Engineer: The target is a DUF86 domain-containing protein from Methanoplanus: MGTEYDRTFTILSNIKKYYREYEEITGEGGIPKRDEVLRYHSVSMILFTLMNLSFELGEEIISIKKLEIPRSYRDIFNVLSNAGLISEDLKGKMSSFVFYRNQLAHQYATFDEADLGIISENIDSLCDFVSLMAEIIAEDN

The starting binder is a nanobody: QVQLVESGGGLVQAGGSLRLSCAASGSISNAILTGWYRQAPGKQRELVAAINILGIPIYADSVKGRFTLSRDNAKNTVYLQMNSLKPEDTAVYYCNVFMRKNYWGQGTQVTVSS

Co-folded model of the target and the binder:
């Protein structure tokens, strides 16, 4: 099934799965230190995946709403904000995740638990974005 | 096709409590949103409470601290515990489940007398 809503539902299902895994790993031990090798790399990859899925979700909403095609990850949130679908505040918070996603993708050797901590401290903004996108989809149906 | 059946509405005095139930005919564990809306006469339907895909409850400001939403996935049932009811809570309450479509119950009347 190649419909835009089918892809959106798959993305949301994956976000739910990885968010639960994030909560399981961080719930008892908090944010891992670099020397907690298994937990550190697992949480790093889970957060990387959650950020990418959230960006993909934004792209799917843009496609469904027939908005301007974004030119970059950061442009996704500019397009959504200009359309009145997210606030300027949420745009800024999501744009900061583009920076950390790029660090994980390209500069992993220098990425550390301080960076990981910042992502984790702001995870609620990612959850807010996902929830708002889900509400937009529900209103359209 | 999912069918939703609400129960638990009725007449109650201000300050009282009611518990609404919504039984779904099939699994709702993958719902994007699950919850309750209400519509008072002459007003637009408004969200009361919902659980989103991440399992996070959302409440309208007017009901925060008084209403509690819960879900029993094993029973495919959603509950709304309504405490400290006020006359302005008088409305028809609708169960809603969004999966690939919006599914609505027929509604249950809640009337809060002063």
């Amino acid at each position: 099934m190649g419909t835009e809503y089918d892809r959106t539902f798959t993305i949301l299902s994956n976000i739910k799965k990885y968010y639960r895994e994030y909560e399981e790993i961080t719930g008892e031990g908090g944010i891992p230190k670099r020397d907690e090798v298994l937990r550190y790399h697992s949480v790093s990859m889970i957060l990387f995946t959650l950020m990418n899925l959230s960006f993909e979700l934004g792209e799917e909403i843009i496609s469904i709403k027939k908005l301007e095609i974004p030119r970059s990850y950061r442009d996704i949130f500019n397009v959504l904000s200009n359309a009145g679908l997210i606030s300027e505040d949420l745009k800024g918070k999501m744009s900061s995740f583009v920076f950390y996603r790029n660090q994980l993708a390209h500069q992993y050797a220098t990425f550390d638990e301080a960076d990981l901590g910042i992502i984790s401290e702001n995870i609620d903004s990612l959850c807010d974005f996902v929830s708002l996108m889900a509400e937009i989809i529900a209103e359209d149906n | 096709q999912v069918q939703l059946v609400e129960s638990g509405g009725g007449l109650v005095q201000a300050g009282g409590s009611l518990r609404l139930s919504c039984a779904a005919s099939g699994s709702i564990s993958n719902a994007i949103l699950t919850g309750w809306y209400r519509q008072a006469p002459g007003k637009q339907r408004e969200l009361v409470a919902a659980i989103n895909i991440l399992g996070i409850p959302i409440y309208a400001d007017s009901v925060k601290g008084r209403f509690t939403l819960s879900r029993d996935n094993a029973k495919n049932t959603v509950y709304l515990q309504m405490n400290s009811l006020k006359p302005e809570d008088t409305a028809v309450y609708y169960c809603n489940v969004f999966m690939r479509k919006n599914y609505w119950g027929q509604g249950t009347q809640v009337t809060v007398s002063s």

Numbering each chain sequentially, how does the nanobody sit?

Analyst: It lies across a mostly helical surface. From CDR1, the binder's I32 rests on the target's F9, L12 and A134. From CDR2, I53 and L54 cover L12, I15, K16, Y19 and C127. From CDR3, F98 meets F9, I137, A138 and N141, while R100 pairs with D6. All structures and outcomes here are computed, not measured.

Engineer: The binder's N30, in CDR1, only grazes the target's K16. If we introduce N30→Y, should we expect improvement?

Analyst: No, expect a decline. No reliable pose emerges, so contacts cannot explain it. The starting design remains the reference, our best so far.

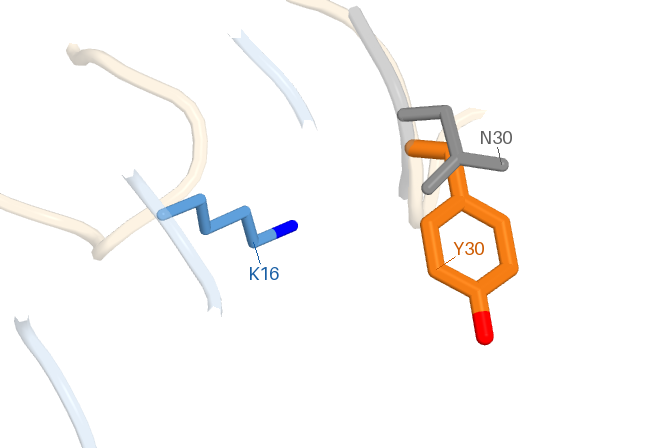
N30→Y near target K16, overlaid on the earlier pose, with the old side chain gray, the new one orange and target residues blue. Only one of the repeated predictions is pictured each time, with dashes for its possible hydrogen bonds; a bond that most other predictions lack is treated as absent in the text.

Engineer: After N30→D, replacing the same lightly touching asparagine, how well does it bind?

Analyst: Probably far better. D30 forms a salt bridge with the target's K16. Aspartate is about asparagine's size, so it likely adds attraction to the lysine without needing more room. This becomes the reference.

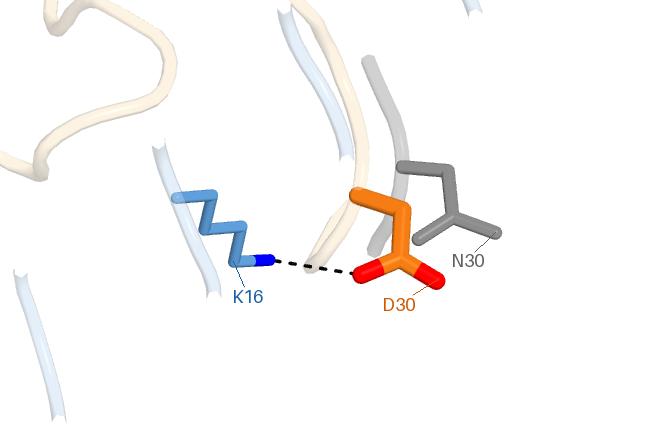
N30→D beside target K16.

Engineer: The binder's S29 hydrogen-bonds to K16 through backbone, and D30 holds that salt bridge. Is S29→A with D30→M favourable or unfavourable?

Analyst: Strongly unfavourable in the prediction, with no dependable pose. Methionine cannot pair with lysine's charge, a plausible cause, but the two substitutions are not separated. S29 and D30 stay.

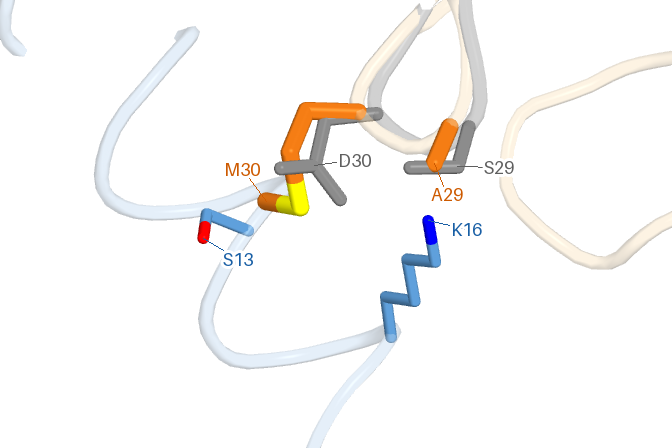
D30→M and S29→A, with target S13 and K16.

Engineer: In CDR3, N102 hydrogen-bonds to the backbone of the target's A138 and N141. With N102→E, would binding get stronger?

Analyst: No, it is predicted to weaken sharply. E102 loses both bonds and merely brushes N141. A carboxylate cannot donate hydrogen bonds, so it probably suits exposed backbone carbonyls poorly.

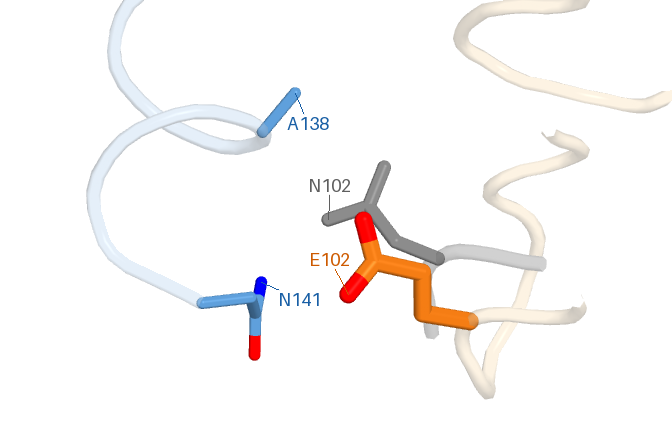
N102→E, with target A138 and N141.

Engineer: L33 in CDR1 lies against the target's E135. Should we expect L33→D to help?

Analyst: No, expect a decline. The nanobody adopts a different pose, with D33 contacting K16 and forming a salt bridge there. Repulsion from E135 may disfavour the original arrangement.

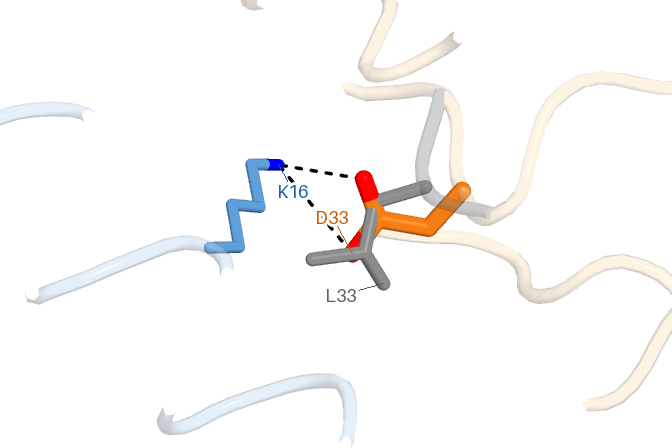
L33→D and target K16, with the old binder overlaid on the new pose.

Engineer: S29 has its backbone bond to K16, and CDR3's F98 contacts the target's F9, I137, A138 and N141. How does it bind after S29→A with F98→Y?

Analyst: Probably far less well. A29 keeps the backbone bond. Y98 gains a hydrogen bond to N141 but leaves F9, and the binder's N102 loses its bond to A138, though L33 now reaches that residue. The changes cluster around 98, which suggests the tyrosine, but neither substitution is isolated.

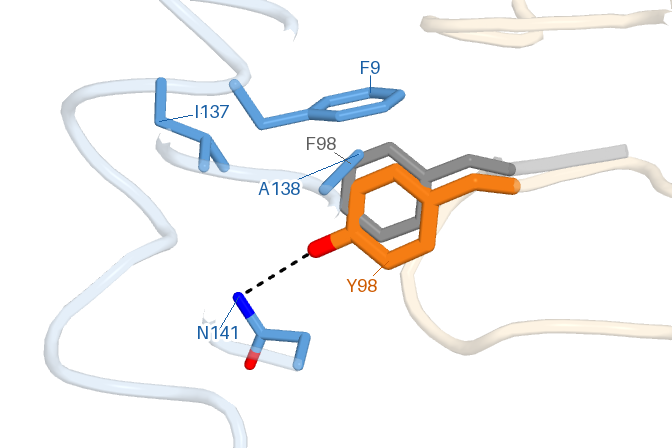
F98→Y, with target F9, I137, A138 and N141.

Engineer: Is F98→I alone, replacing the ring that spans F9 to N141, favourable or unfavourable?

Analyst: Unfavourable, as modelled. I98 touches only A138. The binder's I32 picks up I137 and A138, but N102 loses both backbone bonds. Being hydrophobic seems insufficient without the ring's reach.

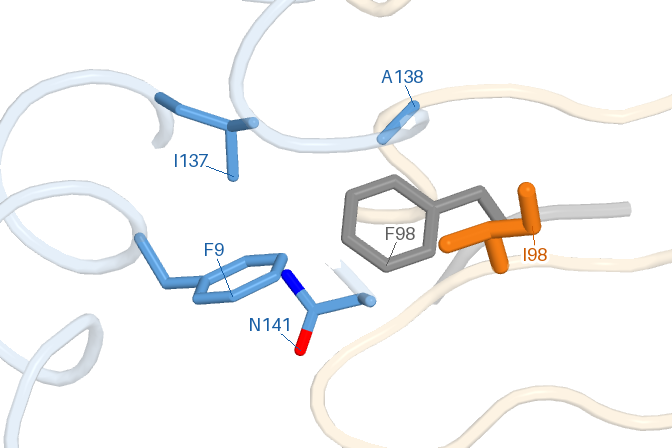
F98→I, with target F9, I137, A138 and N141.

Engineer: The binder's I32 sits on F9, L12 and A134. With I32→L, would binding strengthen?

Analyst: No, it is expected to weaken. L32 keeps F9 and L12 but misses A134, and the binder's L54 slips off I15. The two side chains are isomers, so the position of the branch probably matters.

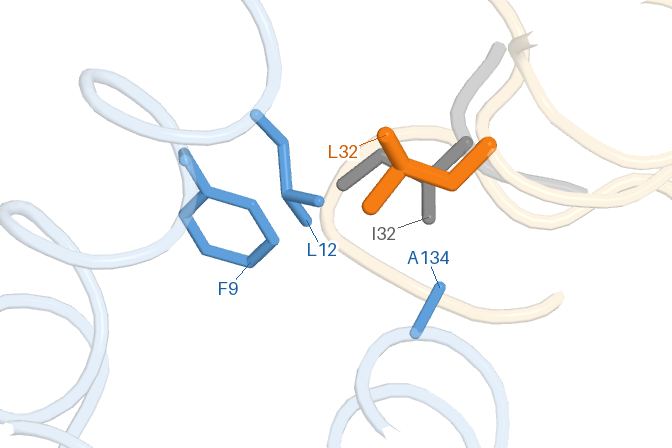
I32→L, with target F9, L12 and A134.

Engineer: In the reference, CDR2's L54 nestles against the target's I15, Y19, C127 and V130. Should we expect improvement from L54→V?

Analyst: No, expect a large decline, and no trustworthy pose. Valine may be too short to fill this hydrophobic patch, though there are no contacts to confirm that.

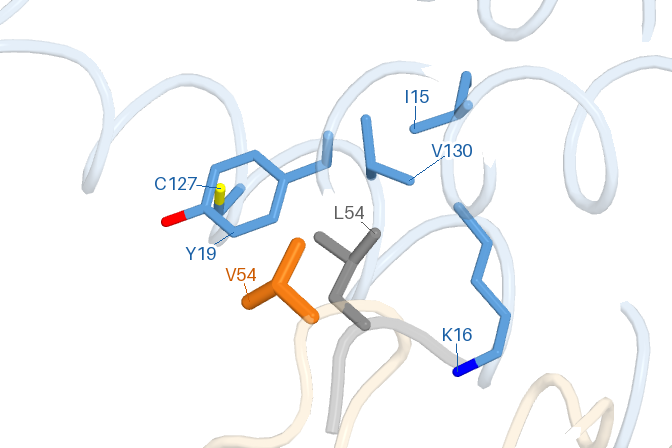
L54→V, with target I15, K16, Y19, C127 and V130.

Engineer: Back at F98, which covers F9, I137, A138 and N141, how does it bind after F98→D?

Analyst: Probably less well. D98 touches A138 and hydrogen-bonds to N141, but abandons F9 and I137. Neighbouring contacts rearrange, and N102 loses its bond to A138. A small charged group likely cannot replace the ring's nonpolar coverage.

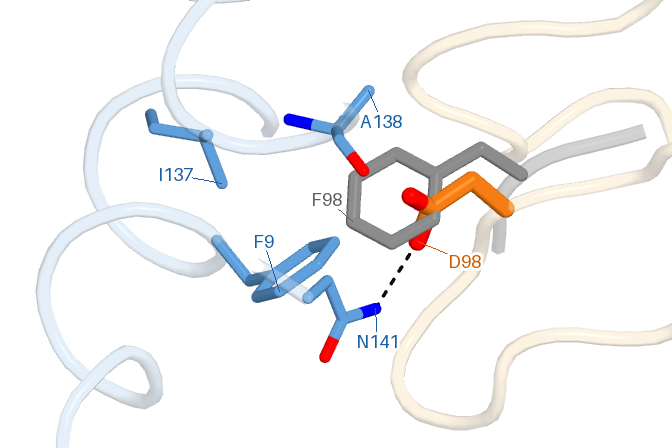
F98→D, with target F9, I137, A138 and N141.

Engineer: Is F98→W, at that same ring, favourable or unfavourable?

Analyst: The prediction is strongly unfavourable, and no pose is convincing. Tryptophan may be too bulky. With the smaller replacements also faring worse, the site appears closely matched to phenylalanine, so F98 stays.

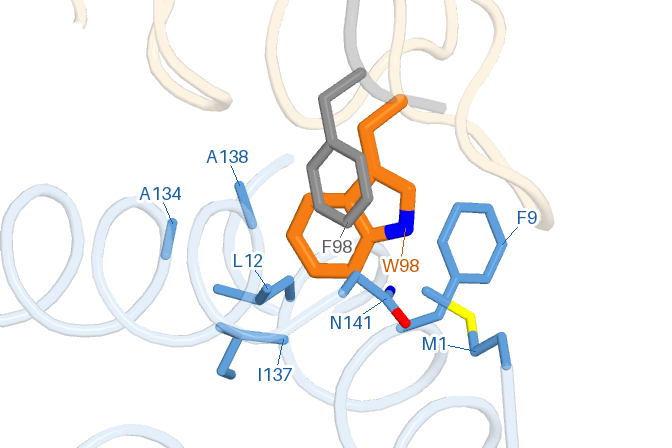
F98→W, with target M1, F9, L12, A134, I137, A138 and N141.

Engineer: N102 still bonds to the backbone of A138 and N141. With N102→Q, would binding get stronger?

Analyst: No, predicted binding stays about the same. Q102 retains the bond to A138 but not the one to N141. Unlike glutamate, it can donate a hydrogen bond, and the one to A138 may be enough. The reference is unchanged.

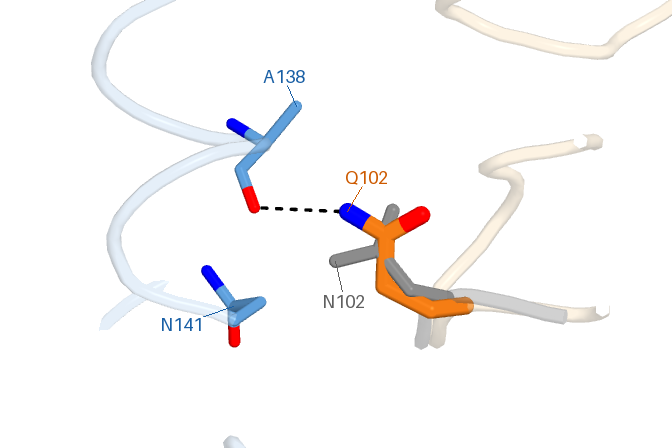
N102→Q, with target A138 and N141.

Engineer: If N102→H replaces that doubly bonded asparagine, should we expect improvement?

Analyst: Yes, improvement is expected. H102 bonds to the backbone of A138 and also packs against that residue. Offering both a donor and a flat ring plausibly outweighs losing the N141 bond, L33's contact with E135 and L54's with I15. This is the new reference.

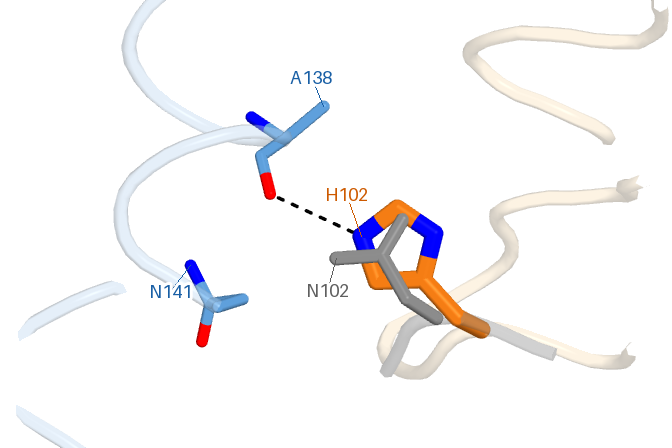
N102→H, with target A138 and N141.

Engineer: CDR2's N52 hydrogen-bonds to the target's S131. How does it bind after N52→Q?

Analyst: Probably less well. The longer amide bonds to E135 instead. L54 regains I15, but the binder's I58 loses contact with E135, and its R71 comes near the target's like-charged K16. Asparagine's shorter reach seems the better fit.

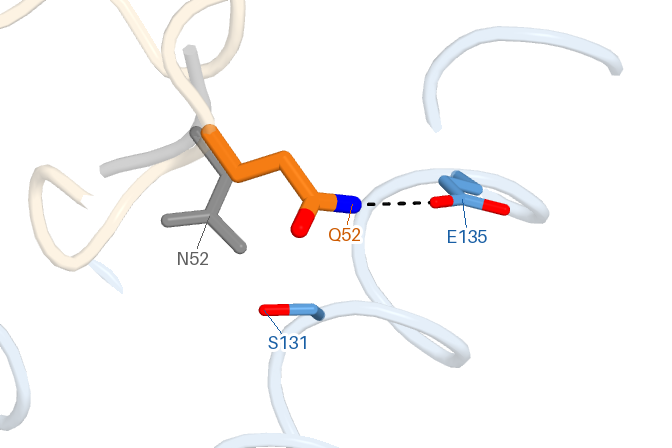
N52→Q, with target S131 and E135.

Engineer: Also in CDR2, I53 touches L12 and K16, and I58 leans on E135. Is I53→F with I58→K favourable or unfavourable?

Analyst: Favourable, by prediction. F53 keeps both contacts and adds I15, V130 and A134, while K58 forms a salt bridge with E135. The binder's I32 gives up A134, and L54 gives up V130. Broader hydrophobic coverage and charge pairing could each help, and their shares are unknown. Both enter the reference.

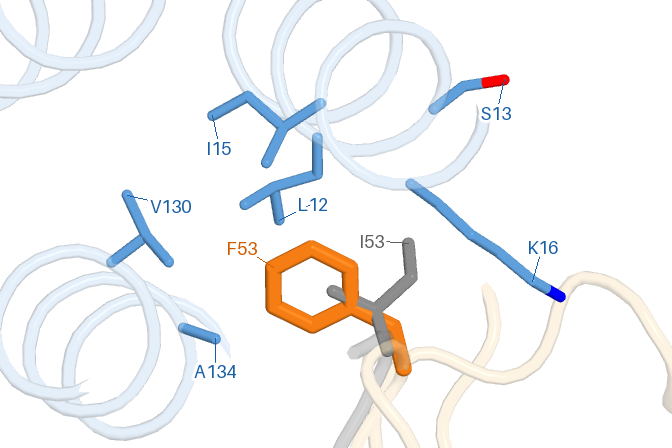
I53→F, with target L12, S13, I15, K16, V130 and A134.

Engineer: CDR2's I56 only skims C127 and S131, while H102 bonds to and rests on A138. With I56→S and H102→I, would binding strengthen?

Analyst: No, it is predicted to weaken greatly. The pose shifts, S56 makes no lasting contact, and I102 touches I137, A138 and N141 without a hydrogen bond. Despite some new contacts elsewhere, F53 loses L12 and A134, and F98 loses F9. Removing the donor at 102 may contribute, but either substitution could be responsible.

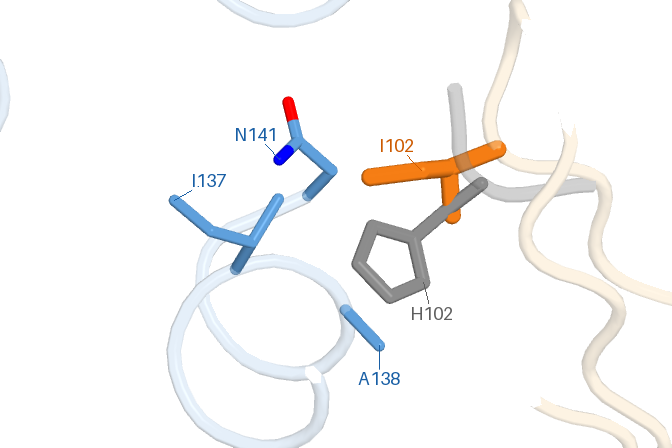
H102→I, with target I137, A138 and N141 and the old binder overlaid on the new pose.

Engineer: Which design comes out best overall?

Analyst: The one carrying N30→D, I53→F, I58→K and N102→H. It has a confidently modelled interface and is predicted to bind far better than the start: QVQLVESGGGLVQAGGSLRLSCAASGSISDAILTGWYRQAPGKQRELVAAINFLGIPKYADSVKGRFTLSRDNAKNTVYLQMNSLKPEDTAVYYCNVFMRKHYWGQGTQVTVSS

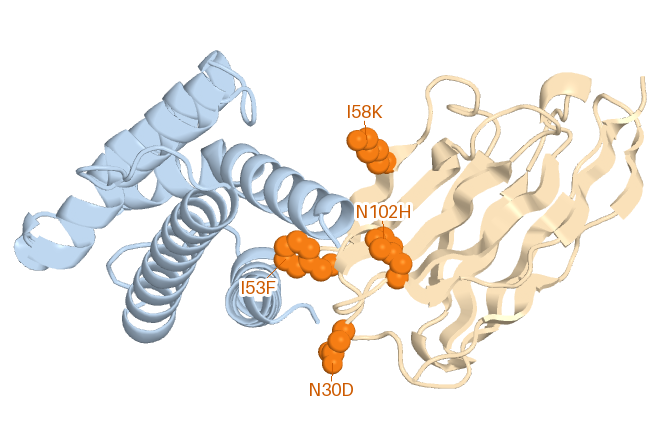
The final complex, with the target pale blue, the binder pale orange and side chains that differ from the start as orange spheres.

Engineer: So what does this target want from a binder?

Analyst: The predictions favour closely fitted hydrophobic side chains at the centre. That means isoleucine at binder position 32 on the target's F9 and L12, leucine at 54 on Y19 and C127, and phenylalanine at 98 spanning F9 to N141. Phenylalanine at 53 covers L12, I15, V130 and A134, though its gain is seen only together with K58.

Around that centre, they favour complementary polar groups: lysine at 58 for E135, arginine at 100 for D6 (never varied), asparagine at 52 for S131, and a donor at 102, preferably histidine, for the backbone of A138. Aspartate at 30 brings a large predicted gain by way of K16, although that salt bridge is not among the final model's main contacts.

They argue against tyrosine at 30, acids at 33 or 102, shortening 54, lengthening 52, and reshaping 32 or 98. A new salt bridge or hydrogen bond does not appear to pay when it disrupts the pose or the packing around it.